Designing a nanobody against a protein tyrosine phosphatase

The target is a protein tyrosine phosphatase: MSFPVLFVCIGNVCRSPFAERLLRTRLDALGIGDRFEVSSAGVRAMAGRPMHPESARTLVERGGSPDGFTARQFQSGLVDATVADTGGLVLAATRDIRSRLLEEAPRALRRTFTLLEFVALAEAHRAAGEVQPGKRTHAPVVSDDQRLRRLVEECAEGRGALRLEEYDIADPIGRSPETYDGVAALMADQIDRLAAILLDPV

The starting nanobody, numbered sequentially rather than by an antibody scheme, is: EVQLVESGGGLVQPGRSLTLSCAASGFTFSGSAMGWYRQAPGKQRELVAAILSSLSSSADSVKGRFTISRDNAKNSIYLQMNSLRPEDTALYYCAAKQFKGPAKKYWGQGTQVTVSS

This is the structural model for those sequences.
Amino acid sequence: MSFPVLFVCIGNVCRSPFAERLLRTRLDALGIGDRFEVSSAGVRAMAGRPMHPESARTLVERGGSPDGFTARQFQSGLVDATVADTGGLVLAATRDIRSRLLEEAPRALRRTFTLLEFVALAEAHRAAGEVQPGKRTHAPVVSDDQRLRRLVEECAEGRGALRLEEYDIADPIGRSPETYDGVAALMADQIDRLAAILLDPV
Amino acid sequence: EVQLVESGGGLVQPGRSLTLSCAASGFTFSGSAMGWYRQAPGKQRELVAAILSSLSSSADSVKGRFTISRDNAKNSIYLQMNSLRPEDTALYYCAAKQFKGPAKKYWGQGTQVTVSS
């Protein structure tokens, strides 16, 4: 049984495809790729289009593959299936995108975050557990999937307790190659940290 | 030319430890994912442990007993195998996936580990 992770940006040609394919690459390299279903969509997608050439370039530089990628429109059914059936995770590029998703699928509130927000919340949760290690050393054995669902719930409950300097990943479309490089570097850092969270959710 | 050379295999008694080494050359080592696989006679090759940057994972069957590590200065990865069991008997392979340049997966020739009395 796999855990769904859905990345969402505006066009599904720059940010969310990069995140999707890079995370897939990292999870496969760690031998845990079959535990996850990683996908992406756009709230105003350039449906049918391939990944933007500059985003594809930055992805290939990091070992990901844009091959076979096709932009698709976000459907509220994607979020409902993620929430209702598996308890998955929805990661928006920006707060505005997150808000728009929740207008269409309000049942997803507890599983929908910006990427930057979720990584920060999950890392804060891990740090609190390390300060109190006894809470984890004798816990009953539960599956990694159950631990991940519990982490996502804890992140939802902790949403108001953490303040970030930045919640949003800038849209690089129409900007310089240097802008694509900067956005890719930020996203790659976050995806590597996300992969660490997914590998060991406690 | 990419080369992965395993060493450190051998015959050991159950409950003992062994360290495997894999020396790598011919690619950008620091930007690659590395791993140890094993294949017992008549079985499919299986991932034992993987390392990517500072992140590592182990298969459930060896979790808590085997630890992968990486030394970028020596272009090497290691597999520390503790509390060895007869079920760990296999040919152990080093593998690499390069993310910069040609995106290819490379294999070593393997080193035999035999755990028996």

All structures and binding outcomes here are computed predictions, not measurements.

What happens when the binder's CDR2 takes the mutation L52Q?

Result: It is predicted to weaken binding, so the starting design remains the baseline. A hydrophobic side chain becomes polar, but neither design is placed reliably on the target, so contacts cannot explain the difference.

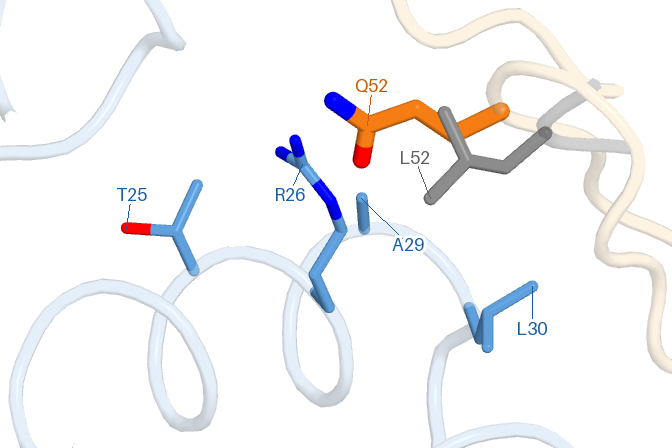
L52Q near target T25, R26, A29 and L30, with the old side chain gray, the new one orange and target residues blue. Dashes in these pictures mark polar contacts in a single prediction; only those that persist from model to model count as bonds in the text.

Does K100S, in CDR3, make a difference?

Result: The mutation is predicted to be neutral and is not kept. Trading a long, positive side chain for a small, polar one leaves the binding mode unresolved.

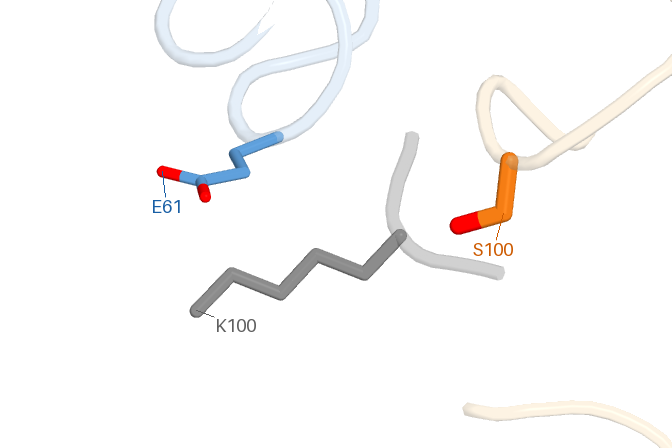
K100S beside target E61.

How does P102G, also in CDR3, fare?

Result: It is predicted to improve binding and becomes the baseline. The nanobody now adopts a credible pose, although G102 makes no consistent target contact. Removing proline's backbone constraint may let the loop take a more suitable shape.

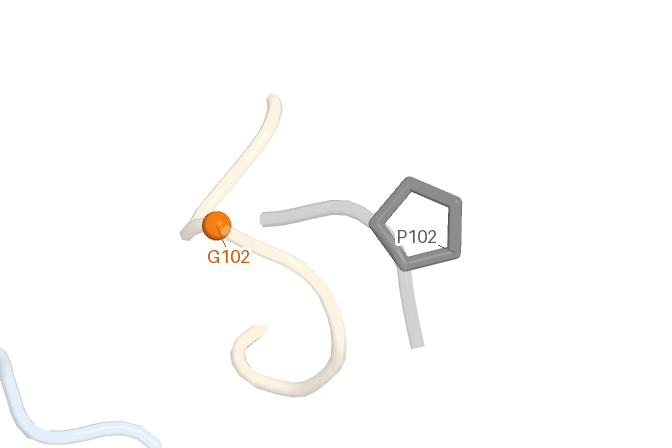
P102G, with the old binder laid onto the new pose and no target residue near enough to draw.

What does S57Y do in CDR2?

Result: It is predicted to destabilize the complex greatly and is discarded. S57 hydrogen-bonds to the backbone of target L30, whereas the variant has no reliable pose. Tyrosine also carries a hydroxyl, but its bulky ring probably holds that group too far out to make the same bond.

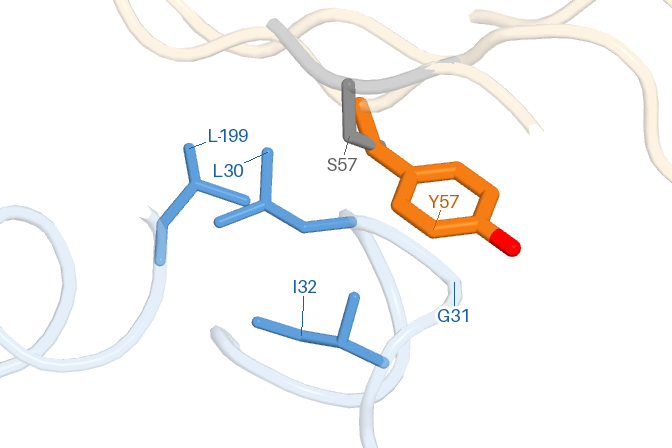
S57Y laid onto the earlier pose, near target L30, G31, I32 and L199.

And S57N, at the same position?

Result: This variant is predicted to strengthen binding and becomes the baseline. N57 keeps the hydrogen bond to the backbone of target L30 and also rests against target L199. Its amide seems compact enough to preserve the bond while reaching a second surface.

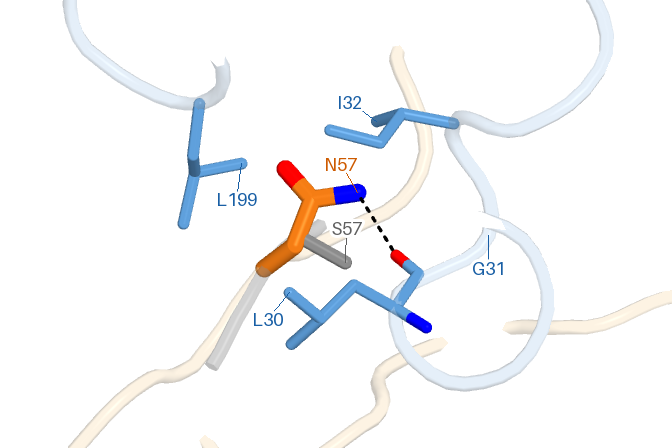
S57N near target L30, G31, I32 and L199.

What follows from K97I, at the start of CDR3?

Result: It is predicted to be beneficial and is carried forward. K97 has no lasting contact with the target, while I97 packs against target A29. A branched hydrocarbon plausibly suits alanine's methyl group better than a flexible, charged lysine does.

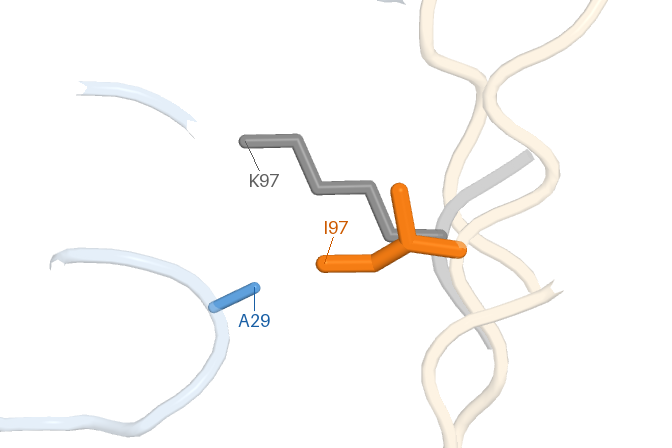
K97I beside target A29.

How does CDR3 respond to G102L?

Result: The mutation is predicted to be neutral, so the baseline keeps G102. Glycine only grazes target V60, and leucine packs against it. An added hydrophobic contact does not necessarily make a better design.

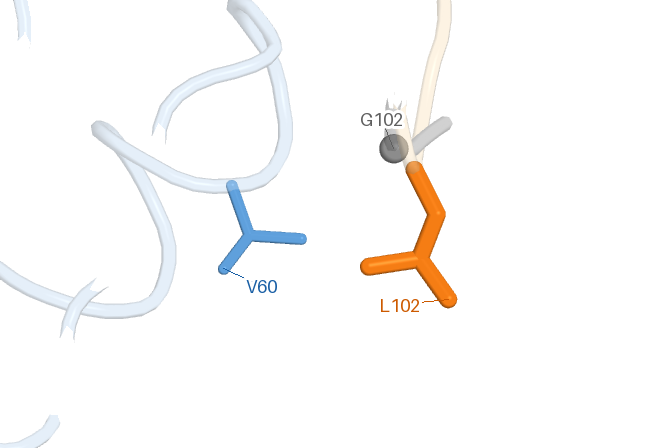
G102L beside target V60.

What is the effect of F99L in CDR3?

Result: It is predicted to impair binding, and F99 stays. Phenylalanine lies against target T25, R26, R62 and G63, and its backbone hydrogen-bonds to that of G63. Leucine retains the bond but loses the packing, suggesting that this surface favors a broad, flat ring over a smaller hydrophobic group.

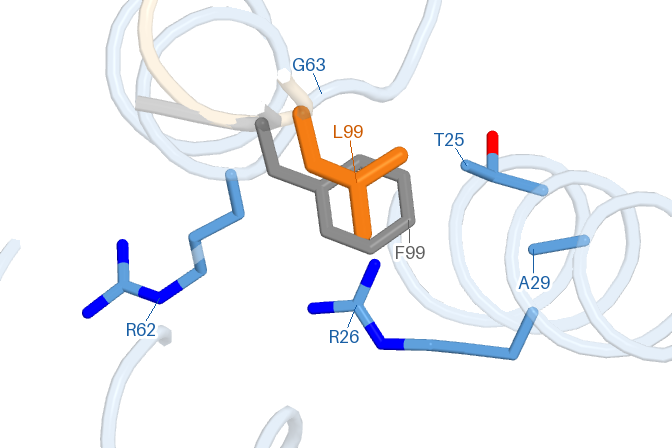
F99L near target T25, R26, A29, R62 and G63.

What if CDR2 takes A50L, S56Y and N57S together?

Result: The combination is predicted to be strongly deleterious and is dropped. In the baseline, A50 sits against target L30, S56 brushes target L199, and N57 engages both. The variant has no dependable pose. It undoes the favorable S57N, and the two larger side chains may crowd the interface, but their effects cannot be separated.

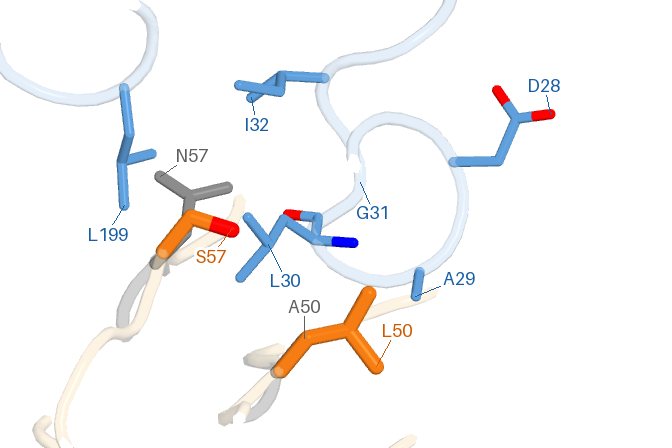
N57S and A50L laid onto the earlier pose, near target D28, A29, L30, G31, I32 and L199.

Does G101N in CDR3 change anything?

Result: It is predicted to stabilize the complex and joins the baseline. Both glycine and asparagine make only marginal contact with target V60, so the contacts leave this gain unexplained.

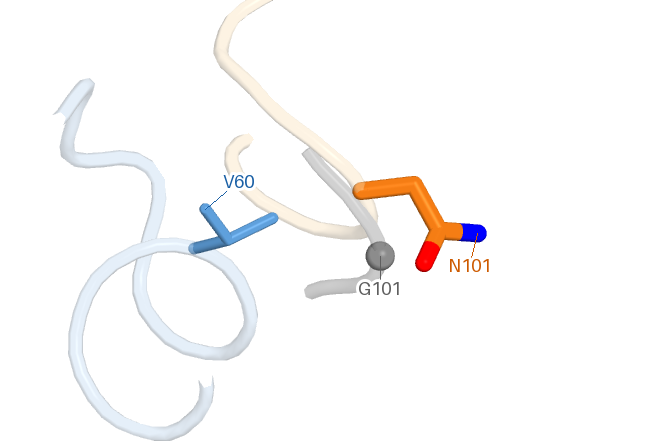
G101N beside target V60.

How do L52D and S56G in CDR2 combine with F99V in CDR3?

Result: They are predicted to weaken binding sharply, and none is kept. In the baseline, L52 packs against target R26 and L30, S56 skims target L199, and F99 lies on target R26 and G63, with a backbone bond to the latter. The variant cannot be placed with confidence. Losing two large hydrophobic side chains is a plausible cause, though no single mutation can be blamed.

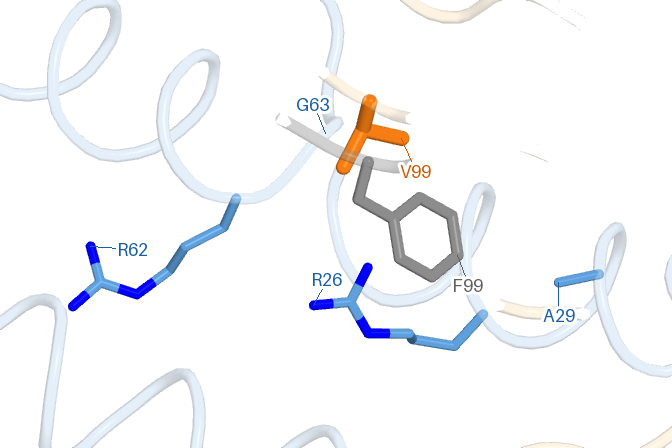
F99V laid onto the earlier pose, near target R26, A29, R62 and G63.

What about L52A alone?

Result: It is predicted to impair binding severely, so L52 stays. With alanine in place of the leucine that meets target R26 and L30, the pose becomes uncertain. Alanine is probably too short to reach them. Together with L52Q, this suggests that the position needs both bulk and hydrophobicity.

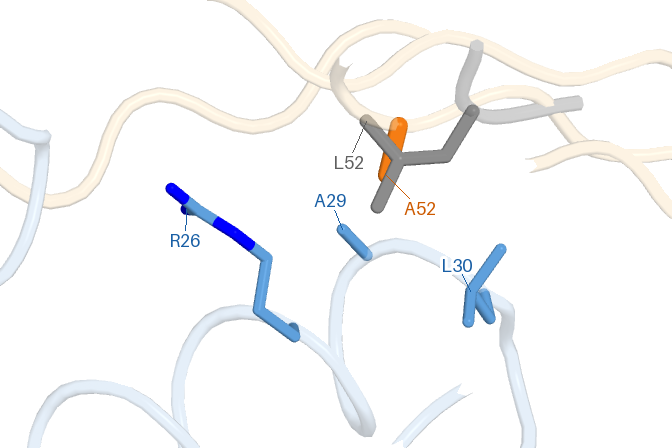
L52A near target R26, A29 and L30.

What comes of M34F in CDR1, S56I in CDR2 and G102Y in CDR3?

Result: Together they are predicted to improve binding, and all three enter the baseline. Binder position 34 has no persistent target contact before or after, and position 56 still only brushes target L199. Where G102 grazes target V60 and G63, Y102 packs against target V60, S65 and P66 and forms a backbone-to-backbone hydrogen bond with V60. The backbone bond to target G63 also passes from binder F99 to A103. The tyrosine ring, able to span more surface than leucine, is a likely contributor, but this variant does not isolate it.

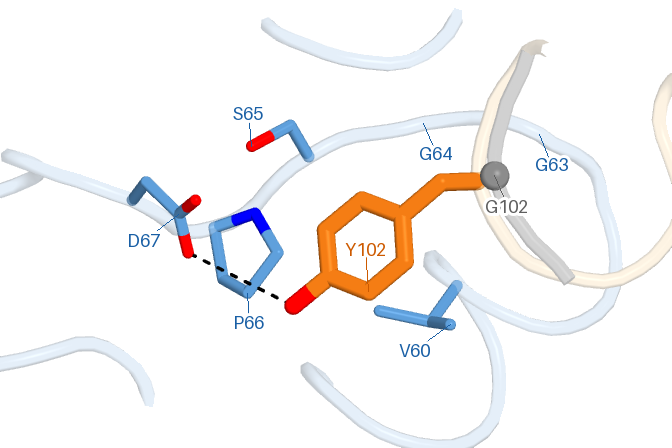
G102Y near target V60, G63, G64, S65, P66 and D67.

How does a variant with L55I in CDR2 and Y102G and A103S in CDR3 compare?

Result: It is predicted to destabilize the complex greatly, and the baseline stands. I55 contacts target L30 and A196, as L55 does. S103 keeps the backbone bond to target G63 and adds another hydrogen bond to that residue's backbone. G102 retains the bond to target V60 but loses the packing against V60, S65 and P66. The missing ring is the most evident explanation, although the other mutations may contribute.

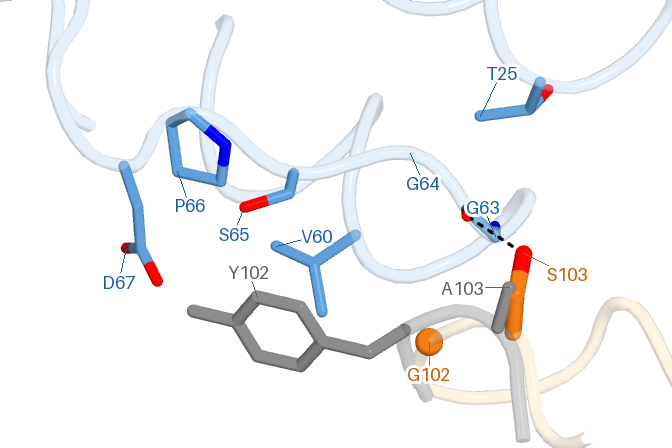
Y102G and A103S near target T25, V60 and G63 through D67.

What does N57I do in CDR2?

Result: It is predicted to be highly deleterious and is not adopted. N57 bonds to the backbone of target L30 and leans on target L199, while the variant finds no convincing pose. Isoleucine is similar in size, but its side chain cannot hydrogen-bond, which suggests that the polar contact matters.

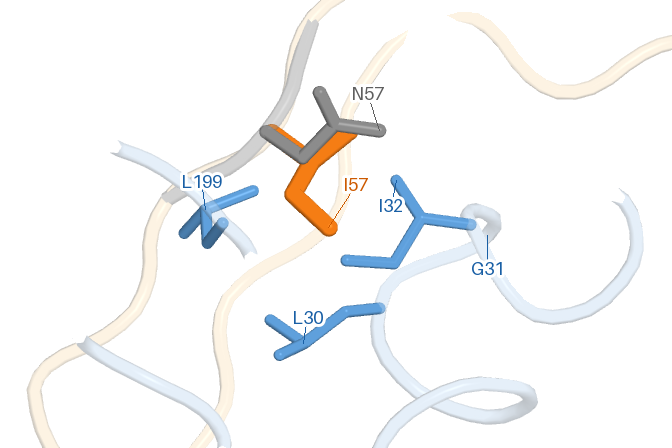
N57I laid onto the earlier pose, near target L30, G31, I32 and L199.

What happens with F99Q in CDR3?

Result: It is predicted to weaken binding substantially, so F99 is retained. Packing against target R26, A29 and G63 gives way to just a backbone bond with G63. Binder Y102 also loses its bond to target V60 and its packing against V60 and P66, so the F99 ring may help position the rest of the loop.

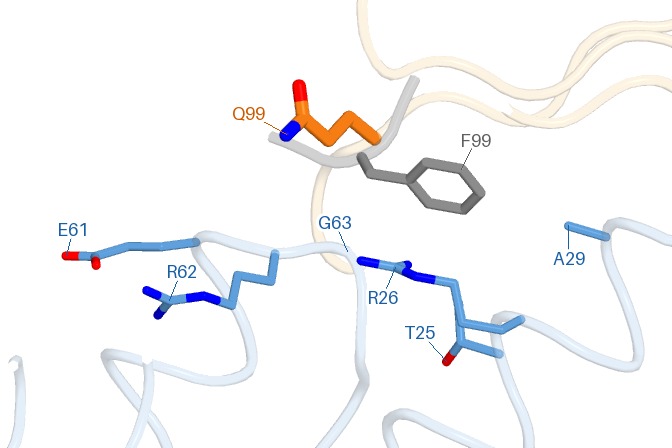
F99Q near target T25, R26, A29, E61, R62 and G63.

The best design overall carries M34F, S56I, S57N, K97I, G101N and P102Y, the last by way of glycine. It has a confidently modelled interface and is predicted to bind far better than the start.

Its sequence is: EVQLVESGGGLVQPGRSLTLSCAASGFTFSGSAFGWYRQAPGKQRELVAAILSSLINSADSVKGRFTISRDNAKNSIYLQMNSLRPEDTALYYCAAIQFKNYAKKYWGQGTQVTVSS

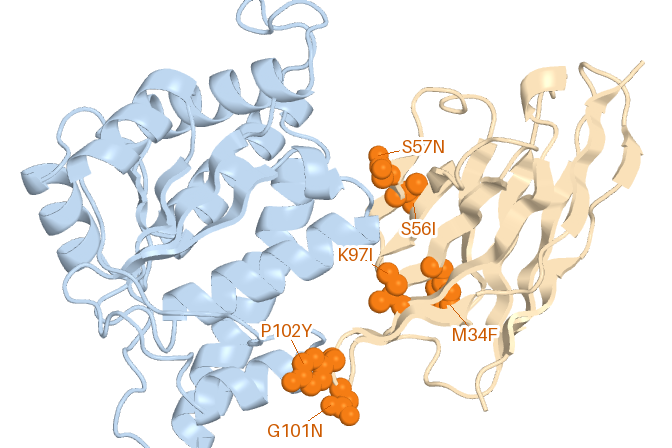
The final complex, with the target pale blue, the binder pale orange and side chains that differ from the start as orange spheres.

For this target, the predictions favor a binder whose CDR2 and CDR3 cover a helical patch and a nearby loop. In CDR2, nonpolar A50, L52 and L55 gather around target L30, with L52 also reaching target R26 and L55 reaching target A196. Position 57 favors a compact polar side chain that bonds to the backbone of target L30, and asparagine, which also meets target L199, is the best of those tried.

In CDR3, the predictions favor hydrophobic I97 against target A29 and an aromatic ring at 99 across target R26, A29 and G63. Tyrosine at 102 appears to suit target V60, S65 and P66, though that evidence comes from combined mutations. The backbones of binder Y102 and A103 bond to target V60 and G63, respectively, and binder N101 is favored for reasons the contacts do not reveal.

The predictions argue against a small or polar residue at binder position 52, a bulky or purely hydrophobic one at 57, loss of the ring at 99, and proline at 102.